The site considered here, on the bacterial sensory rhodopsin transducer, poses a problem of mixed chemistry. Its strands display hydrophobic side chains among histidines, serines and threonines, while the surrounding loops carry charges. A binder has to cover the nonpolar surface without taking water from polar groups and leaving them unpartnered.

Target sequence: MAWRRSRPNHGRRVWYIPDGYLPPLSSGPSELVSHESLCLLNPSPQEAHVTLTVYFEDRDPLRGISLKVPPERTWHVRLDRPEQLGGHVIPRGVPYALKVESDVPIVVQLSRMDVTQPNLALMTTMGYPAE

The starting design is a 94-residue minibinder that meets the site with four strands.

Starting sequence: SNDIYALEFVLMKDKVYKFASAQDPDDPVVKKMKELAKEVLKNYENPSEEDAEKIVDEARRVFEKYFGKEYDVLVSANFDDGILEGSLVLLKKQ

Co-folded model of the target and the binder:
């Protein structure tokens, strides 16, 4: 009987990122803009259809934000760019959290670039995989 | 060891670059990724949109040479608002 190979588990279908924040706009020593990028990796041979939900402390969630990541590609989604979020606006200076859902396994990270400090700060966190 | 490693990077004017990873900074793989990424990025003093493609191609080649027996290598980068930002990802082969 031939061995049945299990597929490597390179991702999950549901991810949470509980700590999101777009720093307020500032005029530092450069014209750079503080932002967060939602980093989506699709290692699958199928297109990933991704739904983003944005939760807040004090208001209803933003729902139904649709993203697509081609097979075997990655995409840095700019969370400060409404045109990349189907027109939805994530407000600056307001803490938020993310739920990321995909119809194929993906890998999720969030990065923040903060130029409000004298030295540029780049931070990243891996999403919490749930499914 | 991990099945997935990821290194985020930025490059800006005057050879300013930064790295971030969610994995343990003392992990030997993370340290090597930073070393190799620095070798690629140090060749770019003032990045442009054209440099994003060059950096992706060079980083993929360098990382595949070192890691390619054990890992699939994925690289992305884009240039926006004077910042070249990207990811270097290693996926463990089976």

All structures and binding effects below are predictions, obtained by scoring modelled interfaces rather than by experiment. Each variant is built on, and compared with, the working design, meaning the best so far. Mutations always refer to the binder.

## Variant 1: position 89

V89->M lengthens a strand 4 side chain that rests against target L41. The variant scores about level with the working design and is not kept. Methionine still touches only L41, so its extra reach appears to find nothing useful.

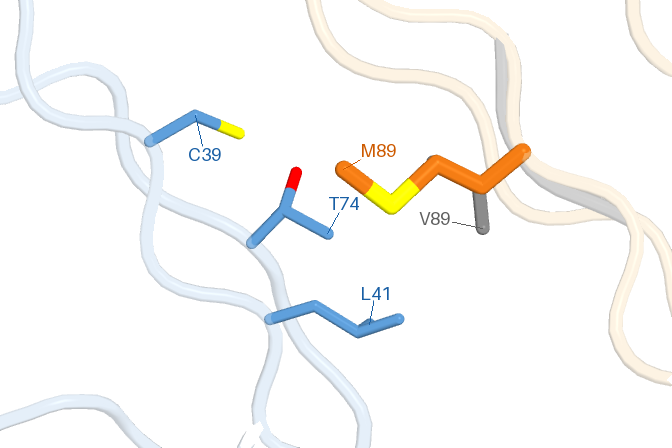
V89->M near target C39, L41 and T74, with the old side chain gray, the new one orange and target residues blue. Here and below, any dashes link polar atoms that lie close in one sampled model; the text follows the consensus of the predictions, so the two can differ.

## Variant 2: positions 20 and 85

A20->Y enlarges a strand 2 residue lying against target L122, M123 and T124. On strand 4, E85->L replaces a glutamate that hydrogen-bonds to target H35, S37 and S111. The predicted effect is negative, and both are discarded. No reliable bound structure emerges, so crowding by tyrosine and the loss of polar partners remain conjectures.

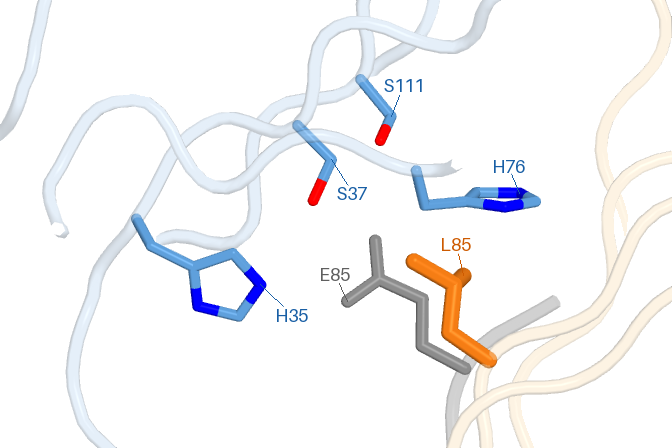
E85->L beside target H35, S37, H76 and S111.

## Variant 3: positions 72, 74 and 78

D72->R, L74->F and N78->Q all lie on strand 3. The aspartate has no stable partner, the leucine touches target L41, and the asparagine grazes target H76. The modelled interface improves, and this becomes the working design.

R72 hydrogen-bonds to the backbone of target P43, F74 spreads over target L41, P43 and E72, and Q78 makes only glancing contact. The new bond and the broader ring are both plausible contributors, though their effects cannot be separated.

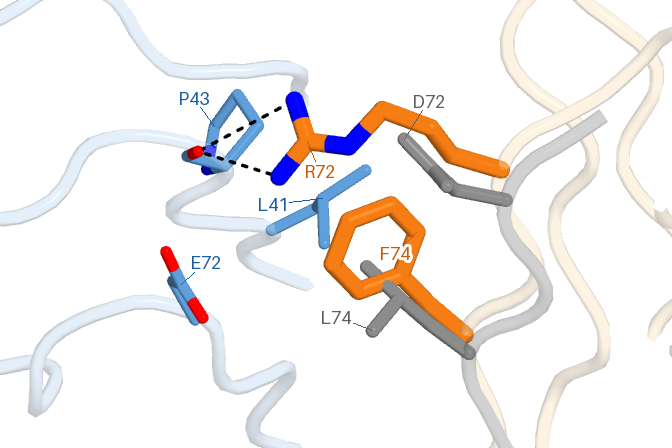
L74->F and D72->R with target L41, P43 and E72.

## Variant 4: positions 3 and 18

D3->Y alters a loop residue touching target H10. K18->M replaces a strand 2 lysine that lies against target L120 and hydrogen-bonds to its backbone. The pair ranks far worse and is dropped. The binder can no longer be placed with confidence. Methionine cannot donate lysine's hydrogen bond, which may matter, but the tyrosine could also be responsible.

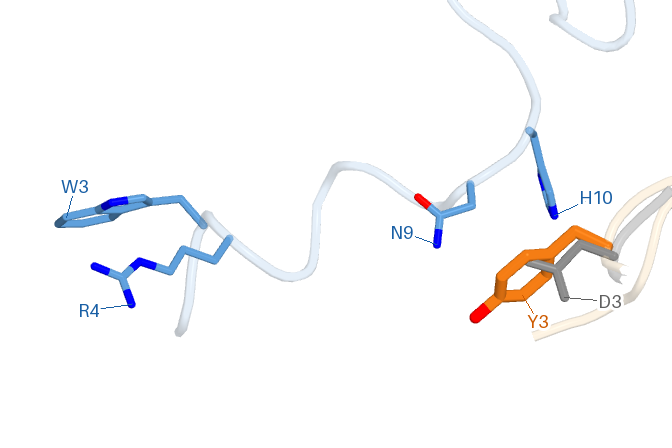
D3->Y near target W3, R4, N9 and H10.

## Variant 5: positions 20 and 87

A20->L adds bulk against target L122, M123 and T124, while S87->T branches a strand 4 serine that skims target T74 and H76. The variant scores below the working design, which stays.

L20 reaches no additional residues. T87 hydrogen-bonds to target H76, but binder E8 loses its own bond to that histidine and its contacts with target S111 and L122. Added bulk may be displacing a neighbour from its partners.

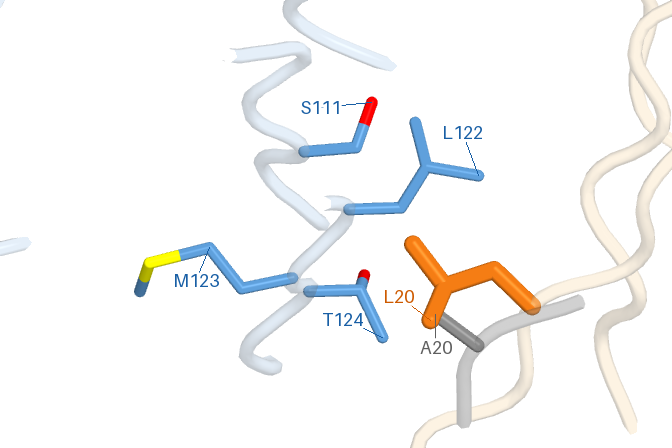
A20->L with target S111, L122, M123 and T124.

## Variant 6: positions 74 and 92

F74->M replaces the ring covering target L41, P43 and E72. K92->Y changes a strand 4 residue whose backbone hydrogen-bonds to target H10. The predicted effect is neutral, and neither is retained. M74 keeps the ring's partners and adds target R73, suggesting that a long, flexible nonpolar chain can substitute. Y92 preserves the backbone bond, which needs no particular side chain.

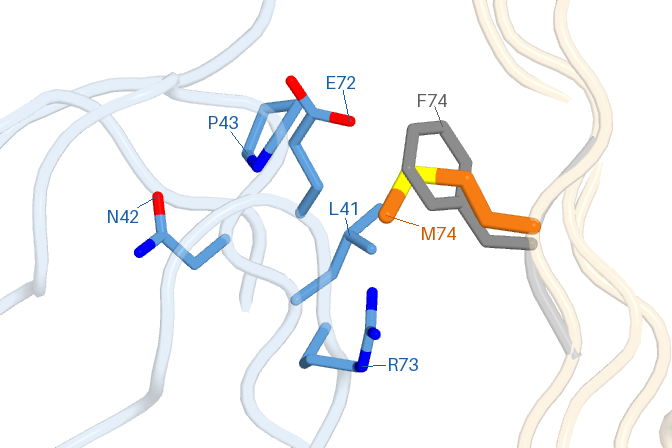
F74->M among target L41, N42, P43, E72 and R73.

## Variant 7: positions 85 and 91

E85->A truncates the glutamate that bonds to target H35, S37 and S111 and touches H76. L91->Q puts an amide on strand 4 where leucine meets target H10, L41 and P43. The combination is predicted to diminish binding sharply and is rejected. Giving up polar and nonpolar contacts together may be the cause, but there is no trustworthy structure to check.

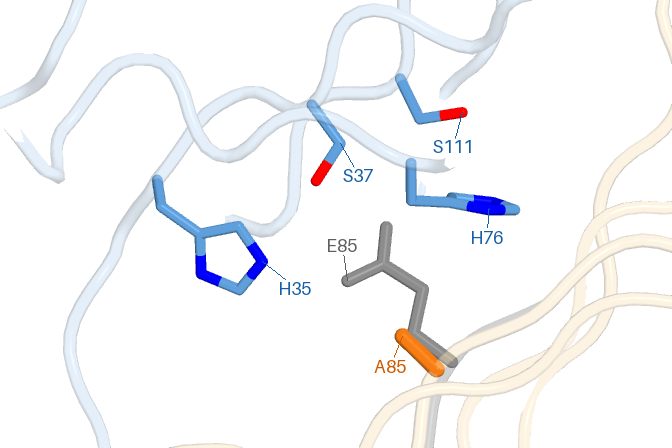
E85->A near target H35, S37, H76 and S111.

## Variant 8: positions 22 and 87

A22->P changes a loop residue touching target T125, and S87->N replaces the serine at the fringe of target T74 and H76. The variant ranks better, and both mutations are carried forward.

P22 spans target T124, T125 and M126, while N87 touches target C39 and hydrogen-bonds to Q109. Binder Q78 also gains bonds to target Q84 and the H76 backbone. Proline may stiffen the loop as it widens the contact, and asparagine seems to reach a partner that serine cannot engage.

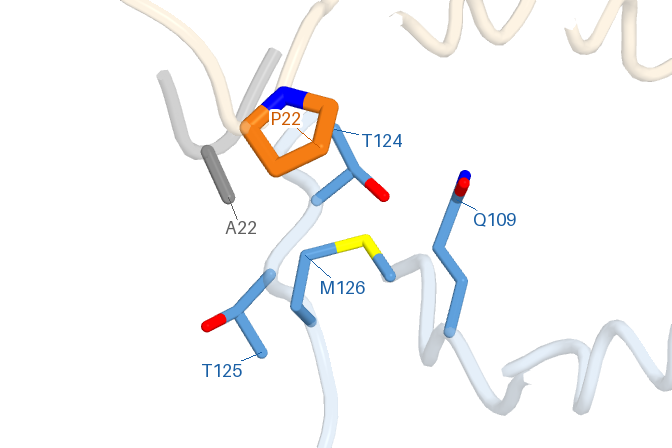
A22->P with target Q109, T124, T125 and M126.

## Variant 9: positions 85, 89 and 91

E85->L, V89->K and L91->E rearrange polarity along strand 4. The glutamate bonds to target H35 and touches H76, the valine meets target L41, and the leucine meets target H10 and P43. The ranking hardly moves, so the working design stands.

L85 loses the H35 bond, but K89 hydrogen-bonds to target Q109 and E91 to the backbone of target H10. Gains may offset losses; in this combination, at least, glutamate at 85 is dispensable.

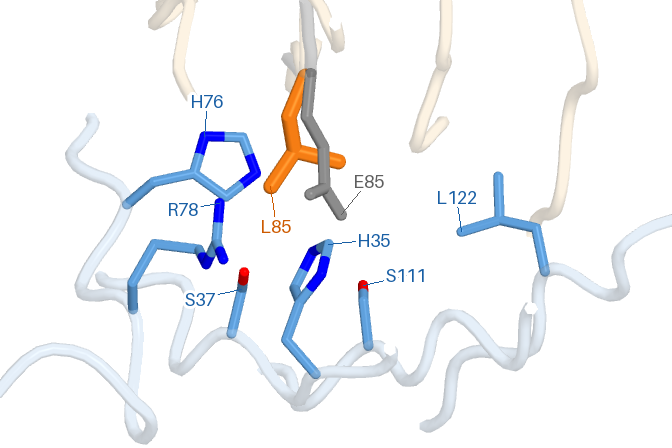
E85->L among target H35, S37, H76, R78, S111 and L122.

## Variant 10: position 80

D80->M removes a strand 3 carboxylate that forms salt bridges with target R78 and R81. This single mutation is predicted to boost binding and joins the working design.

Methionine lies against both arginines. Neighbouring binder D81 gains a bridge to target R78 and contact with V33, although it also nears the like charge of target D80. Exposed salt bridges compete with water, and arginine offers a broad surface for packing. The binder probably gains that packing while D81 takes over the charge pairing.

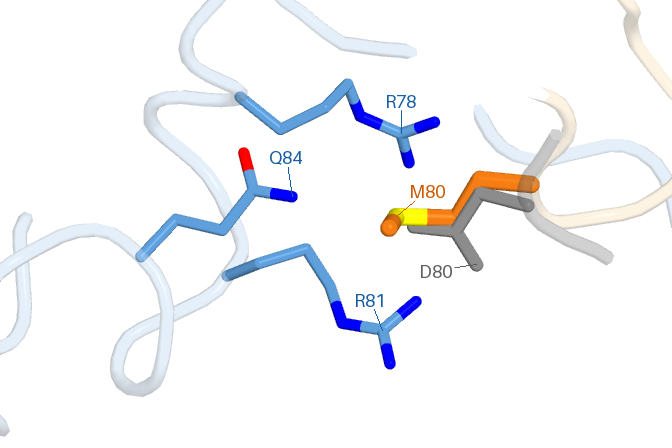
D80->M beside target R78, R81 and Q84.

## Variant 11: positions 78, 80 and 87

Q78->N, M80->D and N87->S restore three starting residues. Beforehand, Q78 bonds to target Q84 and the H76 backbone, M80 rests on the arginines, and N87 engages target C39 and Q109. The modelled interface deteriorates severely, and the reversions are discarded.

Aspartate recovers its salt bridges, but N78 and S87 scarcely reach the target. Lost hydrogen bonds probably compound the cost of removing methionine.

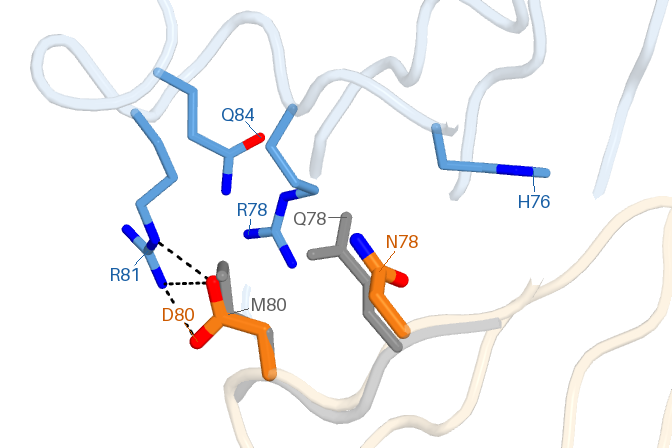
M80->D and Q78->N with target H76, R78, R81 and Q84.

## Variant 12: positions 3, 74 and 78

D3->I changes the contact with target H10, F74->L shrinks the cover over target L41, P43, E72 and T74, and Q78->K puts a charge on the partner of target H76 and Q84. The variant scores far below the working design and is set aside.

I3 and K78 keep their predecessors' contacts, whereas L74 loses target P43 and T74 while gaining R73. Binder N87, V89 and L91 also lose contacts, hinting that the ring supports the adjacent strand.

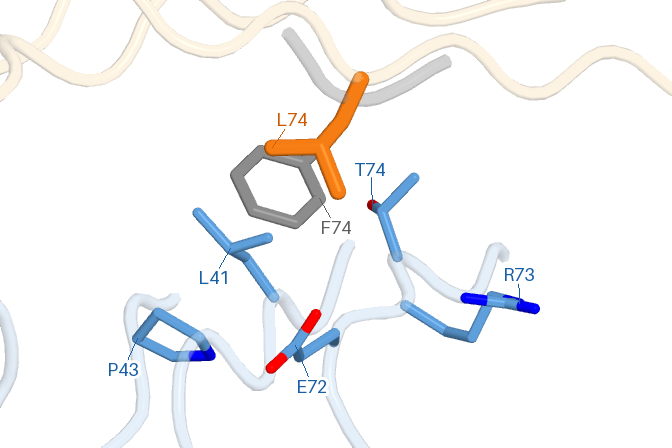
F74->L near target L41, P43, E72, R73 and T74.

## Variant 13: position 85

E85->Y introduces a ring where glutamate bonds to target H35 and touches H76. The predicted effect is strongly negative, so glutamate stays.

Tyrosine retains the H35 bond and reaches target M113, while binder K18 loses its bond to the target N119 backbone and binder D81 leaves target V33. These changes do not readily explain so large a penalty. Since uncharged leucine is tolerated in variant 9, bulk is a likelier cause than lost charge alone.

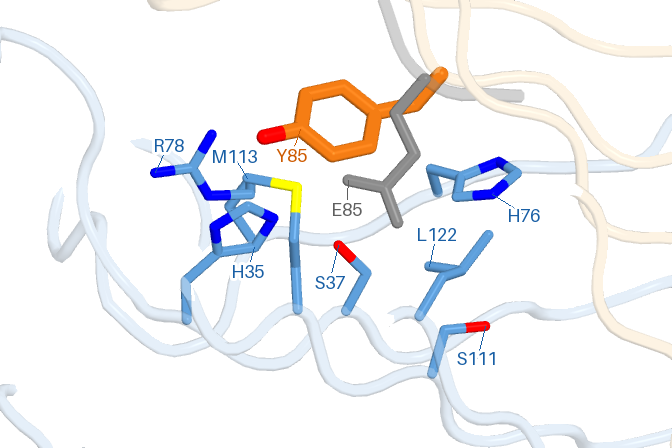
E85->Y among target H35, S37, H76, R78, S111, M113 and L122.

## Variant 14: positions 74, 78 and 82

F74->I replaces the ring on the target patch around L41 and P43. Q78->M removes the amide from the partner of target H76 and Q84, and G82->N adds a side chain to a loop brushing target E31 and L32. The variant ranks far worse and is not adopted.

N82 touches target E31, but I74 misses target P43 and E72, M78 makes no hydrogen bonds, and binder N87 loses its bond to target Q109. Poorer coverage and lost polar pairing may both contribute.

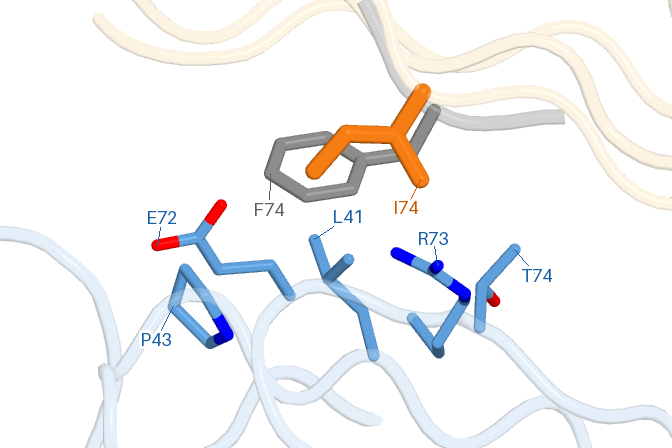
F74->I with target L41, P43, E72, R73 and T74.

## Variant 15: positions 19, 21 and 91

F19->Q on strand 2 and S21->Q in the following loop replace residues that graze target L122 and T124, respectively. L91->A shortens a side chain touching target P43. Together they are predicted to diminish binding greatly, and none is kept.

Both glutamines hydrogen-bond to target T124. However, A91 loses target P43, and binder K18 loses its hold on target N119 and L120. New hydrogen bonds apparently do not repay the disruption of existing contacts.

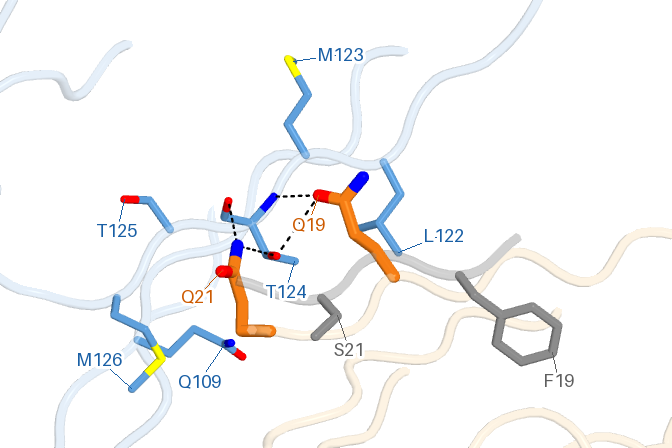
S21->Q and F19->Q near target Q109, L122, M123, T124, T125 and M126.

## Variant 16: positions 8, 17 and 83

E8->Y replaces a strand 1 glutamate that bonds to target H76 and S111 and touches L122. Y17->I changes a strand 2 residue without a stable partner, and I83->M lengthens a strand 4 contact with target L32. The variant scores above the working design and succeeds it.

Y8 hydrogen-bonds to target S37 and lies against C39, H76, S111 and L122. M83 adds target H35 and M113, while I17 remains unengaged. Tyrosine's ring and hydroxyl seem suited to this mixed surface, though the credit may be shared.

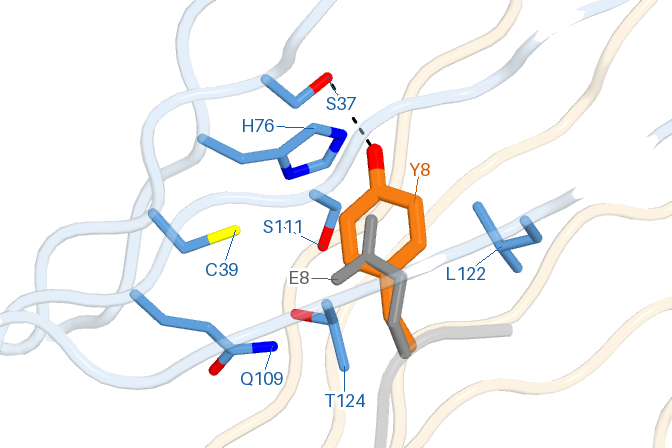
E8->Y among target S37, C39, H76, Q109, S111, L122 and T124.

## Variant 17: positions 8 and 81

Y8->L removes that ring and its bond to target S37. D81->T neutralizes the loop residue that bridges target R78 and R81 and touches V33. The modelled interface deteriorates, and the working design is unchanged.

L8 reaches only target S111 and L122, and T81 only target V33. Any relief of repulsion from target D80 is presumably outweighed by the lost packing and polar contacts.

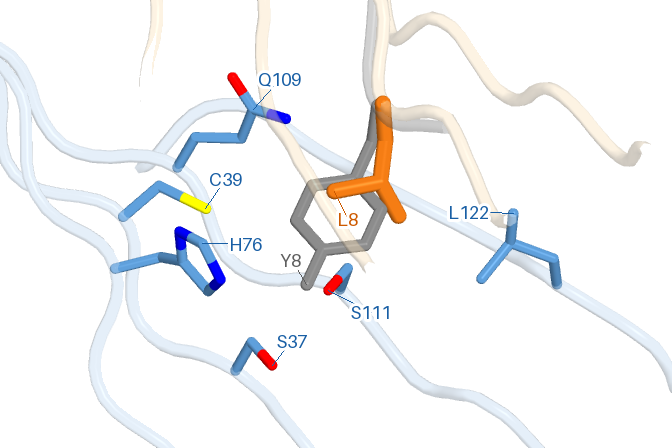
Y8->L with target S37, C39, H76, Q109, S111 and L122.

## Variant 18: positions 6, 23 and 74

A6->G on strand 1 and Q23->A in a loop trim residues that skim target Q109 and M126, respectively. F74->D replaces the ring spanning target L41, P43, E72, R73 and T74. The predicted effect is strongly negative, and all three are rejected.

G6 remains marginal, A23 loses contact, and D74 retains only target L41 and T74. A carboxylate is probably ill suited to a nonpolar patch beside target E72, and glycine may also weaken its strand.

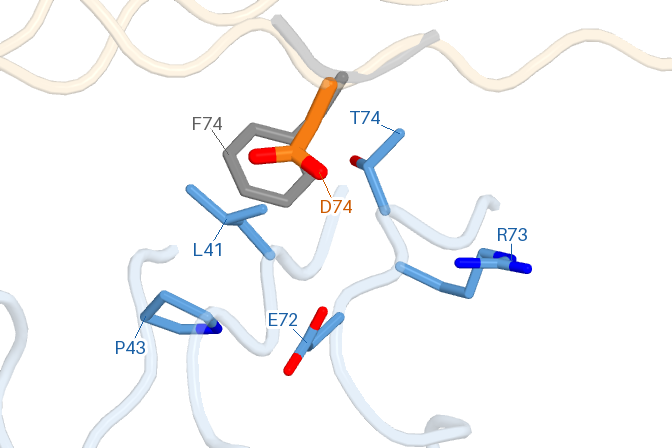
F74->D beside target L41, P43, E72, R73 and T74.

## What the target favors

The best design is variant 16, which also carries the mutations of variants 3, 8 and 10. It ranks far better than the starting design, and its interface is predicted with confidence.

Final sequence: SNDIYALYFVLMKDKVIKFASPQDPDDPVVKKMKELAKEVLKNYENPSEEDAEKIVDEARRVFEKYFGKEYRVFVSAQFMDGMLEGNLVLLKKQ

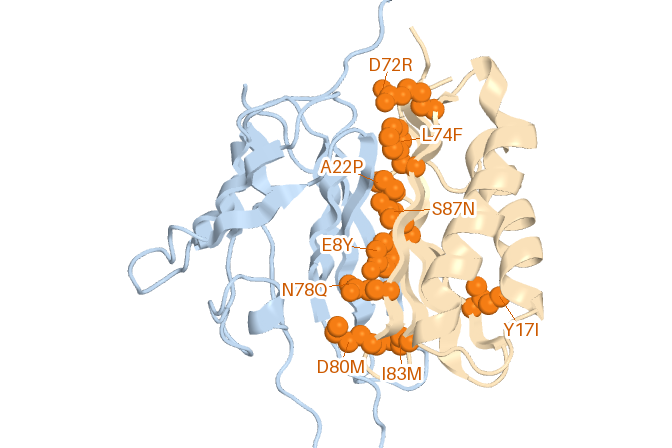
The final complex, with the target pale blue, the binder pale orange and side chains that differ from the start as orange spheres.

The predictions favor broad or long side chains at selected binder positions: phenylalanine or methionine at 74 over target L41 and P43, tyrosine at 8 near target S37, and methionines at 80 and 83. Of these gains, only methionine at 80 is isolated by a single mutation, with binder D81 alongside to pair with the target arginines. Along target L122 to M126, the preference is for compact residues, alanine at 20 and proline at 22.

Around this packing, the models favor polar side chains that reach specific partners: K18 to the target N119 backbone, R72 to the target P43 backbone, Q78 to target Q84 and N87 to target Q109. Glutamate at 85 suits target H35, although leucine is tolerated in one combination.

The predictions argue most directly against tyrosine at 85. Combined mutations also caution against leucine, isoleucine or aspartate at 74, bulk at 20, shorter residues at 78 and 87, and new contacts made at the expense of binder K18.